# Reshaping a nanobody against YlxQ

Our target is the putative ribosomal protein YlxQ from Bacillota: MTPNKILSLLGMAQKAGKISGGAFQVEQSVKSKKARLVIISEDMSERSAKQYKDMCSYHKVPLVKYGDMESLGHAIGKEYRAAVAVNDAGFAESLLKLINASDNGGSRING

We start from this nanobody, numbered sequentially along its chain: QVQLVESGGGLVQPGRSLRLSCAASGYTLKYLYIAWYRQAPGKQRELVASIDQFGTTEYADSVKGRFTISRDNGKNTVYLQMNSLKPEDTAVYYCNVYYPDYWGQGTQVTVSS

Structure prediction before any mutation:
């Protein structure tokens, strides 16, 4: 279960109390300036994804698409999560580095 | 470790153009909100232009129509094209990444006849 460093690191951030999971908690984290990174699932609807894009753009919080609702949920000990906020700068930097490196082998995100 | 290096400043006559560059190393700019700030002697640092990860830009009223911010993610670099320069544009120009709040050391722009 170590082949996915991104989901493992997300789980460690959850155990450290640095994750807000779910639409309401993510929104509150971004608006209260706690969020350092927002991750939304790749299987999120275009309508919902646009709402997160607009919110994160306004508040200047990095936004990435990664995983799916099941994998994001399981990484933080839940069934399904379409969105999570990472509330710690160190975890956020590490996750972005890993997500960007994962992207180097080919495009995973298109439009 | 993230480093931001500004370049392209100099002494120019009014009405001329300069292009500033902000090159990043140690981190990708792809996901980040990037801004140019400037600080003239005796004044507070002010936002000049910004660009987010989606390409949305903002400009200070004093530079709208004259300055253009742009991003080249392939070169991990952000640019500020400064046209129709005026003496009041004289300042040290700084590149800034909002999260995790990194600043370059600045590049001097002097507009004088």
């Amino acid at each position: 279960m170590t082949p996915n460093k991104i989901l493992s690191l997300l789980g460690m951030a959850q155990k450290a109390g640095k994750i807000s999971g779910g639409a309401f908690q993510v929104e509150q984290s971004v608006k209260s300036k706690k969020a350092r990174l927002v991750i939304i699932s790749e299987d999120m609807s275009e309508r919902s994804a646009k709402q997160y894009k607009d919110m994160c753009s306004y508040h200047k919080v990095p936004l990435v698409k990664y995983g799916d609702m099941e994998s994001l949920g399981h990484a933080i000990g839940k069934e399904y999560r379409a969105a999570v906020a990472v509330n710690d700068a160190g975890f956020a930097e590490s996750l972005l580095k890993l997500i960007n490196a994962s992207d180097n082998g080919g495009s995973r995100i298109n439009g | 470790q993230v480093q931001l290096v500004e370049s392209g400043g100099g002494l120019v006559q009014p009405g001329r153009s300069l292009r500033l560059s902000c090159a990043a190393s140690g981190y990708t700019l792809k996901y980040l909100y990037i801004a140019w700030y400037r600080q003239a002697p005796g004044k507070q640092r002010e936002l000049v232009a910004s660009i987010d990860q989606f390409g949305t830009t903002e400009y200070a009223d004093s530079v709208k129509g004259r300055f253009t911010i742009s991003r080249d993610n392939g070169k991990n670099t952000v640019y500020l094209q400064m046209n129709s320069l005026k003496p009041e544009d004289t300042a040290v120009y700084y590149c800034n990444v909002y999260y995790p709040d990194y600043w370059g050391q600045g590049t001097q722009v002097t507009v004088s006849s």

Every structure and every effect on binding that follows is computed by a model rather than measured.

## 1. T28K

We begin in the binder's CDR1 with T28K, replacing a threonine that rests against the target's Asn100. The mutant comes out far behind in the prediction. The model cannot place it reliably, so we have no new contacts to inspect. Perhaps a long, charged lysine does not fit where a compact threonine does. The starting sequence remains our working design.

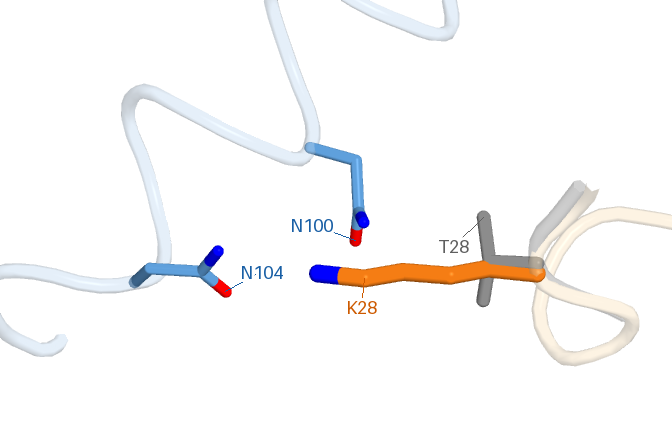
T28K laid onto the earlier design's pose near target Asn100 and Asn104, with the old side chain gray, the new one orange and target residues blue. These views use one predicted model apiece and draw its polar contacts as dashes; a bond that most other predictions lack is treated as absent in the text.

## 2. Y33E

Further along CDR1, Y33E puts a glutamate in place of a tyrosine that lies against the target's Lys60. This is computed to be strongly unfavorable, and no dependable binding geometry emerges. An acid might seem a natural partner for lysine, but lysine also has a long hydrocarbon stem, which the ring probably covers better. We keep Tyr33.

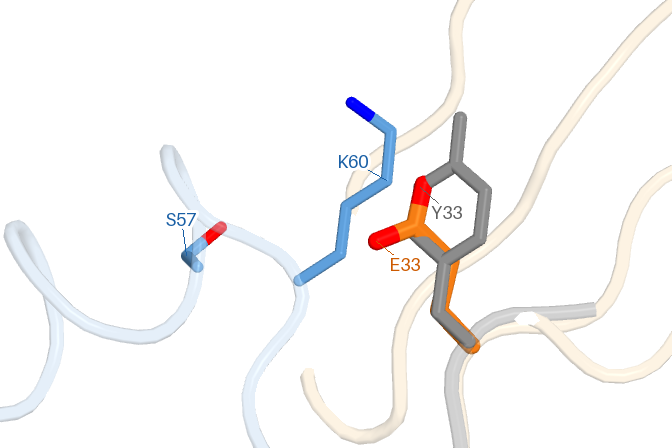
Y33E overlaid on the earlier design's pose, with target Ser57 and Lys60.

## 3. Y102L

Now we turn to CDR3, where Y102L replaces a tyrosine that has no consistent contact with the target. The prediction is essentially unchanged. Leucine finds no lasting partner either, which suggests that this position contributes little in the present loop. Tyr102 stays.

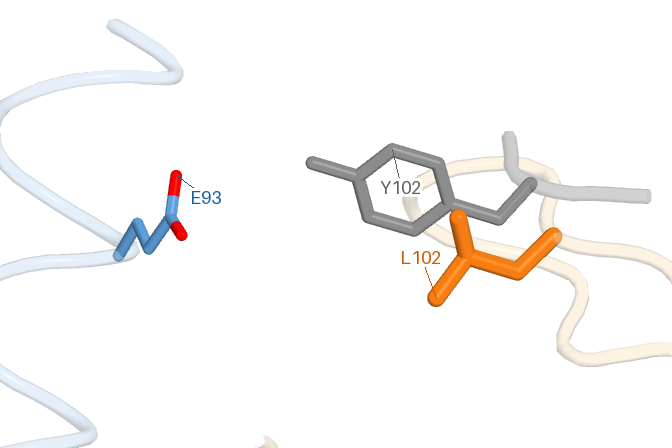
Y102L beside target Glu93.

## 4. Y99M and P100W

Here two CDR3 substitutions come together, Y99M and P100W. Tyr99 touches the target's Arg36, while Pro100 has no regular partner. The modelled interface improves greatly, and this mutant becomes the working design.

Met99 keeps the contact with target Arg36 and adds Val61 and Pro62. Trp100 spreads over a helical patch of the target formed by Ala89, Ala92, Glu93 and Leu96, while the binder's Tyr27 loses touch with Glu93. Burying more nonpolar surface is a plausible explanation, although we cannot divide the credit between the two substitutions.

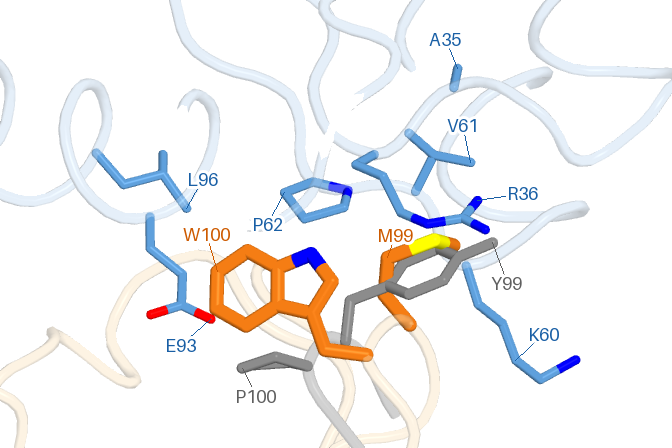
Y99M and P100W among target Ala35, Arg36, Lys60, Val61, Pro62, Glu93 and Leu96.

## 5. K30R and Q53F

This mutant pairs K30R in CDR1 with Q53F in CDR2. Lys30 forms a salt bridge with the target's Asp103, and Gln53 leans on the target's Leu63 while hydrogen bonding to its backbone. The pair falls far behind in the prediction, with no trustworthy placement. Arginine preserves the charge, whereas phenylalanine cannot preserve the hydrogen bond, so we might suspect Q53F, but neither change is tested alone. We take neither forward.

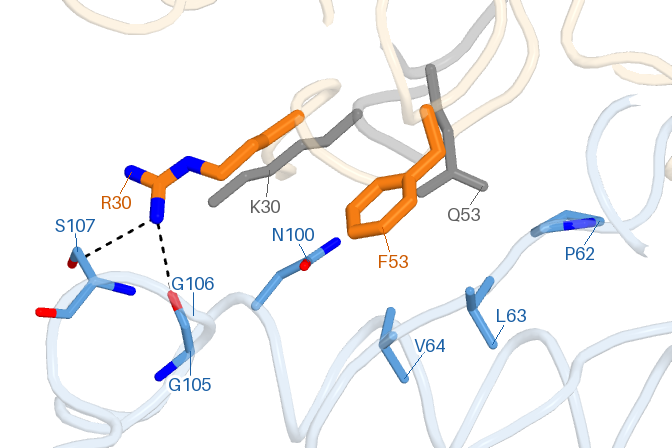
Q53F and K30R, with target residues including Pro62, Leu63, Val64 and Asn100.

## 6. Q53F and W100D

Now Q53F comes with W100D. Gln53 holds the backbone of target Leu63, and Trp100 covers the helical patch around target Leu96. The combination is computed to be highly unfavorable, and the model settles on no clear complex. Removing a hydrogen bond and pushing a charge onto a largely nonpolar patch, next to the target's acidic Glu93, could each be costly. The working design stands.

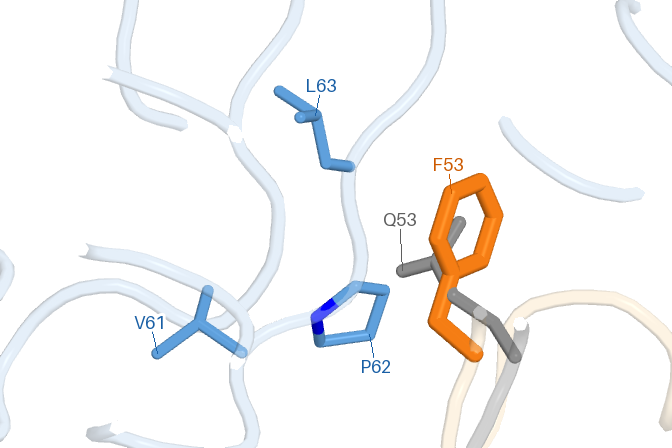
Q53F superimposed on the earlier design's pose, with target Val61, Pro62 and Leu63.

## 7. Y27L and F54W

Consider Y27L together with F54W. In CDR1, Tyr27 currently has no stable contact, while in CDR2, Phe54 sits against the target's Lys53, Ser57 and Leu63. The mutant comes out about level in the prediction.

Leu27 reaches target Glu93, and Trp54 covers the same residues as phenylalanine. Elsewhere, binder Tyr31 gains a hydrogen bond to target Asn100, and binder Leu32 meets target Leu96. Binder Met99 gains a backbone hydrogen bond to target Arg36 but lets go of Pro62. New contacts evidently need not add up to a better design, and we keep Tyr27 and Phe54.

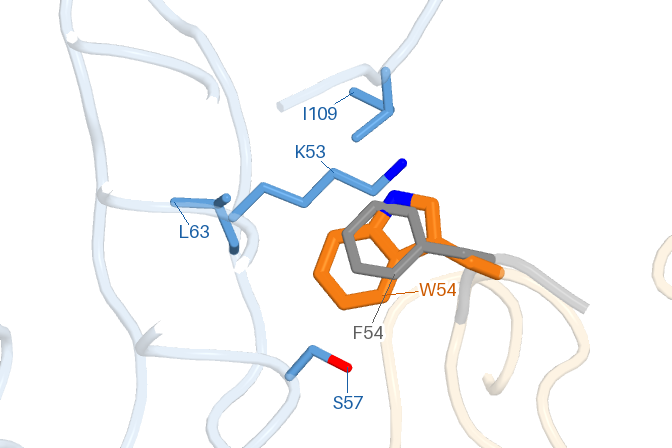
F54W with target Lys53, Ser57 and Leu63.

## 8. M99F

Back in CDR3, M99F exchanges the methionine that nestles against the target's Arg36, Val61 and Pro62. The modelled interface deteriorates sharply.

Phe99 touches target Lys60 and Val61 and makes a backbone hydrogen bond to Arg36, but the packing against Arg36 and Pro62 is gone. Binder Tyr27 regains target Glu93, and binder Glu58 forms a salt bridge with target Lys60, without making up the difference. A flexible methionine probably follows this surface better than a rigid ring, so we retain it.

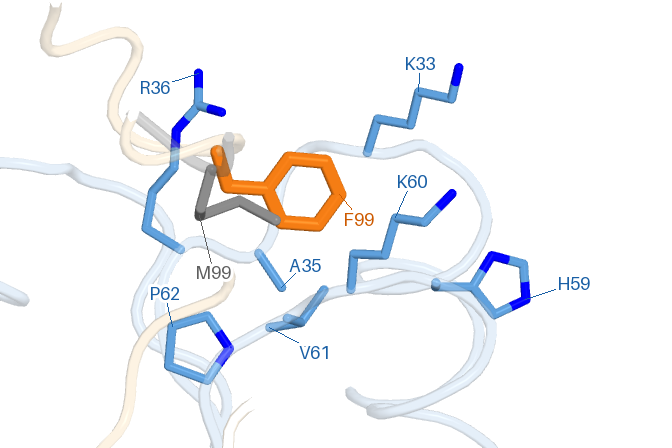
M99F amid target residues including Arg36, Lys60, Val61 and Pro62.

## 9. Y98D

Next door, Y98D replaces the CDR3 tyrosine that rests on the target's Lys60. The substitution is computed to be very unfavorable. Aspartate makes no persistent contact, despite carrying the opposite charge to the lysine. It is probably too short to replace the ring's packing, which echoes what we saw at binder position 33. Tyr98 remains.

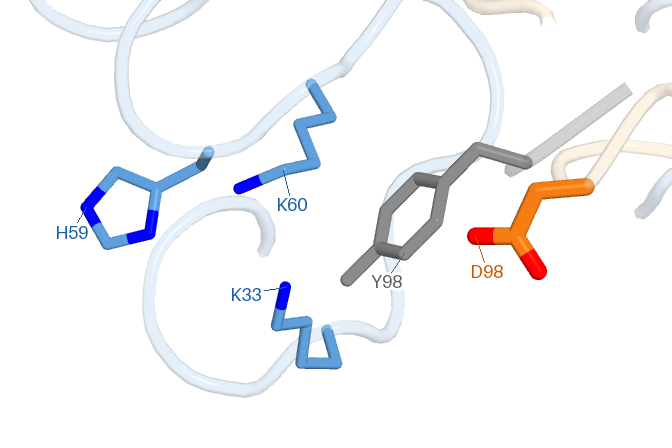
Y98D near target Lys33, His59 and Lys60.

## 10. F54S

With F54S, a small polar residue replaces the CDR2 ring that covers the target's Lys53, Ser57 and Leu63. This mutant lands far behind in the prediction, and its position on the target becomes uncertain. Since tryptophan is tolerated here, at least alongside Y27L, the site seems to need a broad side chain. We stay with Phe54.

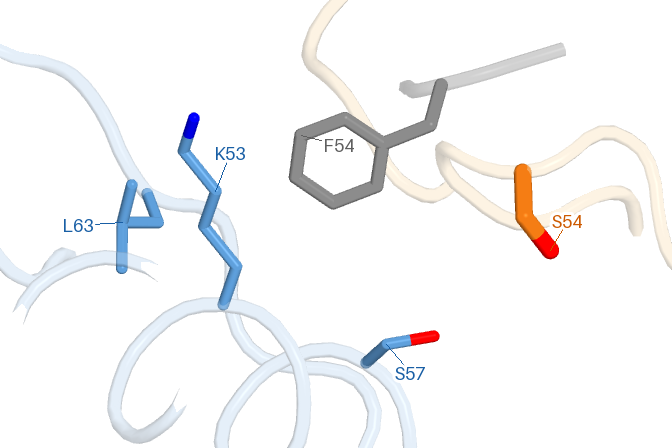
F54S with target Lys53, Ser57 and Leu63.

## 11. Y102F

Y102F removes just a hydroxyl from CDR3. In the current working design, Tyr102 both touches the target's Glu93 and hydrogen bonds to it. The modelled interface deteriorates greatly.

Phe102 still touches Glu93 but cannot make the bond, and a new hydrogen bond from binder Trp100 to the backbone of target Arg36 does not compensate. Why, then, is leucine tolerated in the starting design? There, Tyr102 has no such bond to lose, so the hydroxyl probably matters only in the remodelled loop. We keep it.

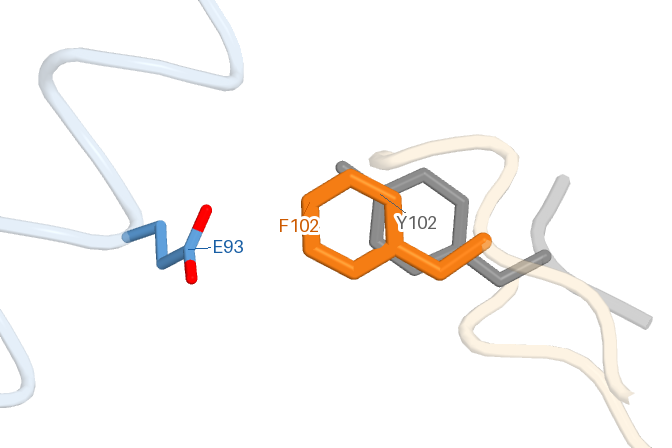
Y102F beside target Glu93.

## 12. Y27N

We return to CDR1 for Y27N, at a tyrosine that makes no sustained contact in the working design. The mutant comes out ahead in the prediction. Asn27 hydrogen bonds to the backbone of the target's Glu93 and rests against its Lys97. The short amide seems to find a foothold on this helix that the bulky ring misses. Asn27 joins the working design.

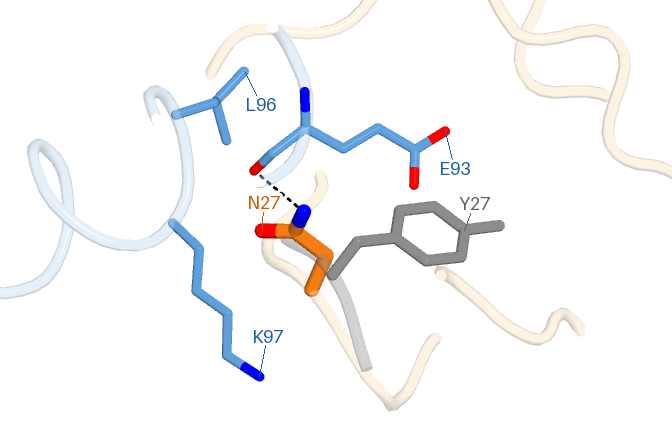
Y27N with target Glu93, Leu96 and Lys97.

## 13. Y33D and M99D

Y33D and M99D introduce aspartates into CDR1 and CDR3. Tyr33 lies against the target's Lys60, and Met99 against its Arg36, Val61 and Pro62. Together they are computed to be strongly unfavorable, leaving no reliable complex to examine. We cannot separate their effects, but it again appears that opposite charge is a poor replacement for packing around these basic residues. Both substitutions are dropped.

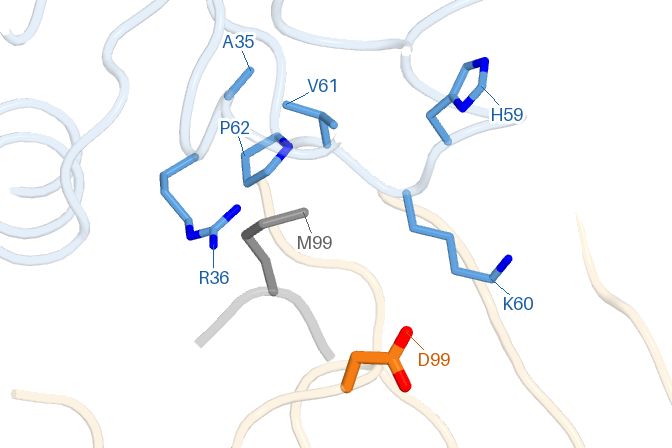
M99D laid onto the earlier design's pose, with target residues including Arg36, Lys60, Val61 and Pro62.

## 14. W100Y

W100Y trades one aromatic residue for another in CDR3. At this stage, Trp100 contacts the target's Arg36, Ala92, Glu93 and Leu96. The modelled interface improves by a wide margin.

Tyr100 covers target Ala89, Ala92, Glu93 and Leu96 and hydrogen bonds to the backbone of Arg36. The gain could come from that bond or from the fit of a smaller ring, and this mutant alone cannot tell us which. We carry Tyr100 forward.

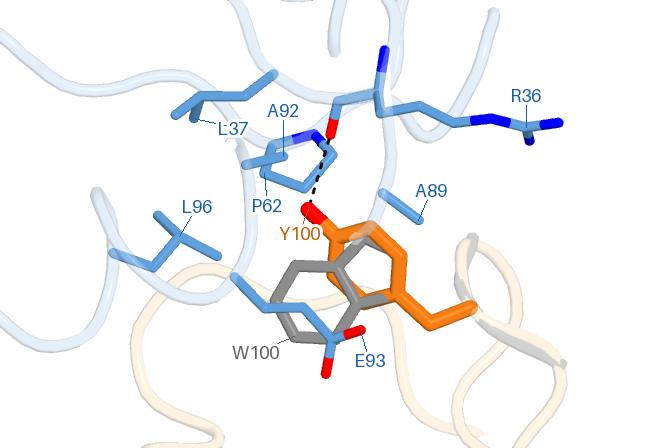
W100Y among target Arg36, Leu37, Pro62, Ala89, Ala92, Glu93 and Leu96.

## 15. Y31K

In CDR1, Y31K replaces a tyrosine that lies across the target's Val64, Leu96 and Asn100 and now also hydrogen bonds to its Asp103. The mutant comes out far behind in the prediction.

Lys31 keeps target Val64 and Leu96 but loses Asn100 and Asp103. Target Leu96 also gains a contact with binder Leu32 and loses one with binder Tyr100. A slender, charged chain probably cannot match a ring that covers nonpolar surface while positioning a hydroxyl. Tyr31 stays.

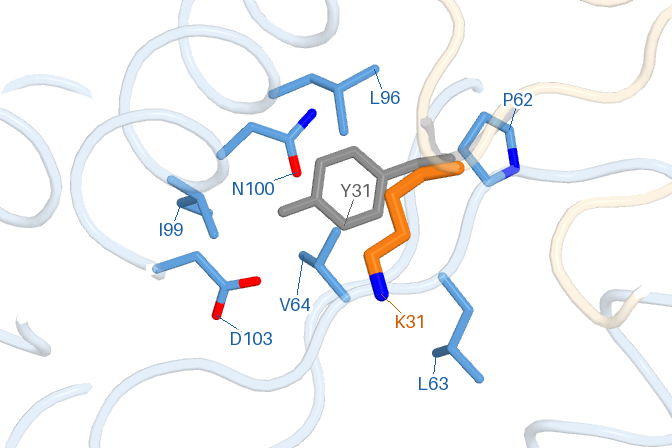
Y31K with target residues including Val64, Leu96, Asn100 and Asp103.

## 16. Y100F

Y100F takes the hydroxyl off the CDR3 tyrosine that covers the helical patch and bonds to the backbone of target Arg36. The change is computed to be roughly neutral. Phe100 loses the hydrogen bond but still covers target Ala89, Ala92, Glu93 and Leu96. This suggests that tyrosine's advantage over tryptophan lies mainly in the size and shape of its ring. The working design keeps Tyr100.

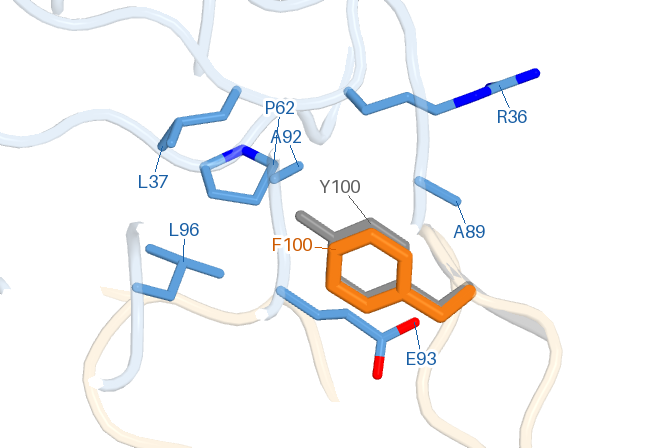
Y100F among target Arg36, Leu37, Pro62, Ala89, Ala92, Glu93 and Leu96.

## What this target wants from a binder

The best design overall is mutant 14, which carries Y27N, Y99M and P100Y relative to the start. It comes out far ahead of the starting nanobody in the prediction, and its interface is modelled with confidence.

Here is its sequence: QVQLVESGGGLVQPGRSLRLSCAASGNTLKYLYIAWYRQAPGKQRELVASIDQFGTTEYADSVKGRFTISRDNGKNTVYLQMNSLKPEDTAVYYCNVYMYDYWGQGTQVTVSS

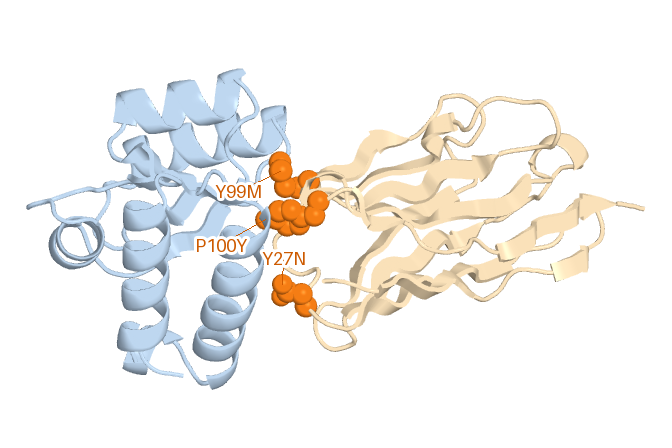
The whole final complex, with the target pale blue, the binder pale orange and the side chains that differ from the start as orange spheres.

So what do the predictions favor? In CDR3, they favor a single aromatic ring at position 100, tyrosine or phenylalanine, over the target's helical patch from Ala89 to Leu96. Beside it, a flexible methionine at 99 suits target Arg36, Val61 and Pro62. With the loop remodelled, position 102 is best left as a tyrosine whose hydroxyl reaches target Glu93.

In CDR1, they favor a small amide at 27 for the backbone of target Glu93, and tyrosine at 31 across target Val64 and Leu96. Binder Tyr33 and Tyr98 both supply rings for target Lys60, and CDR2 calls for a large aromatic at 54. Binder Thr28 is worth preserving, as are the salt bridge from Lys30 and the hydrogen bond from Gln53, although the evidence for those two comes only from paired substitutions.

The predictions argue against trading packing residues for acids near target Lys60 and Arg36, and against lysine at binder positions 28 or 31, serine at 54 and phenylalanine at 99. Even where this target is charged, they favor side chains that fit its shape over those that merely offer the opposite charge.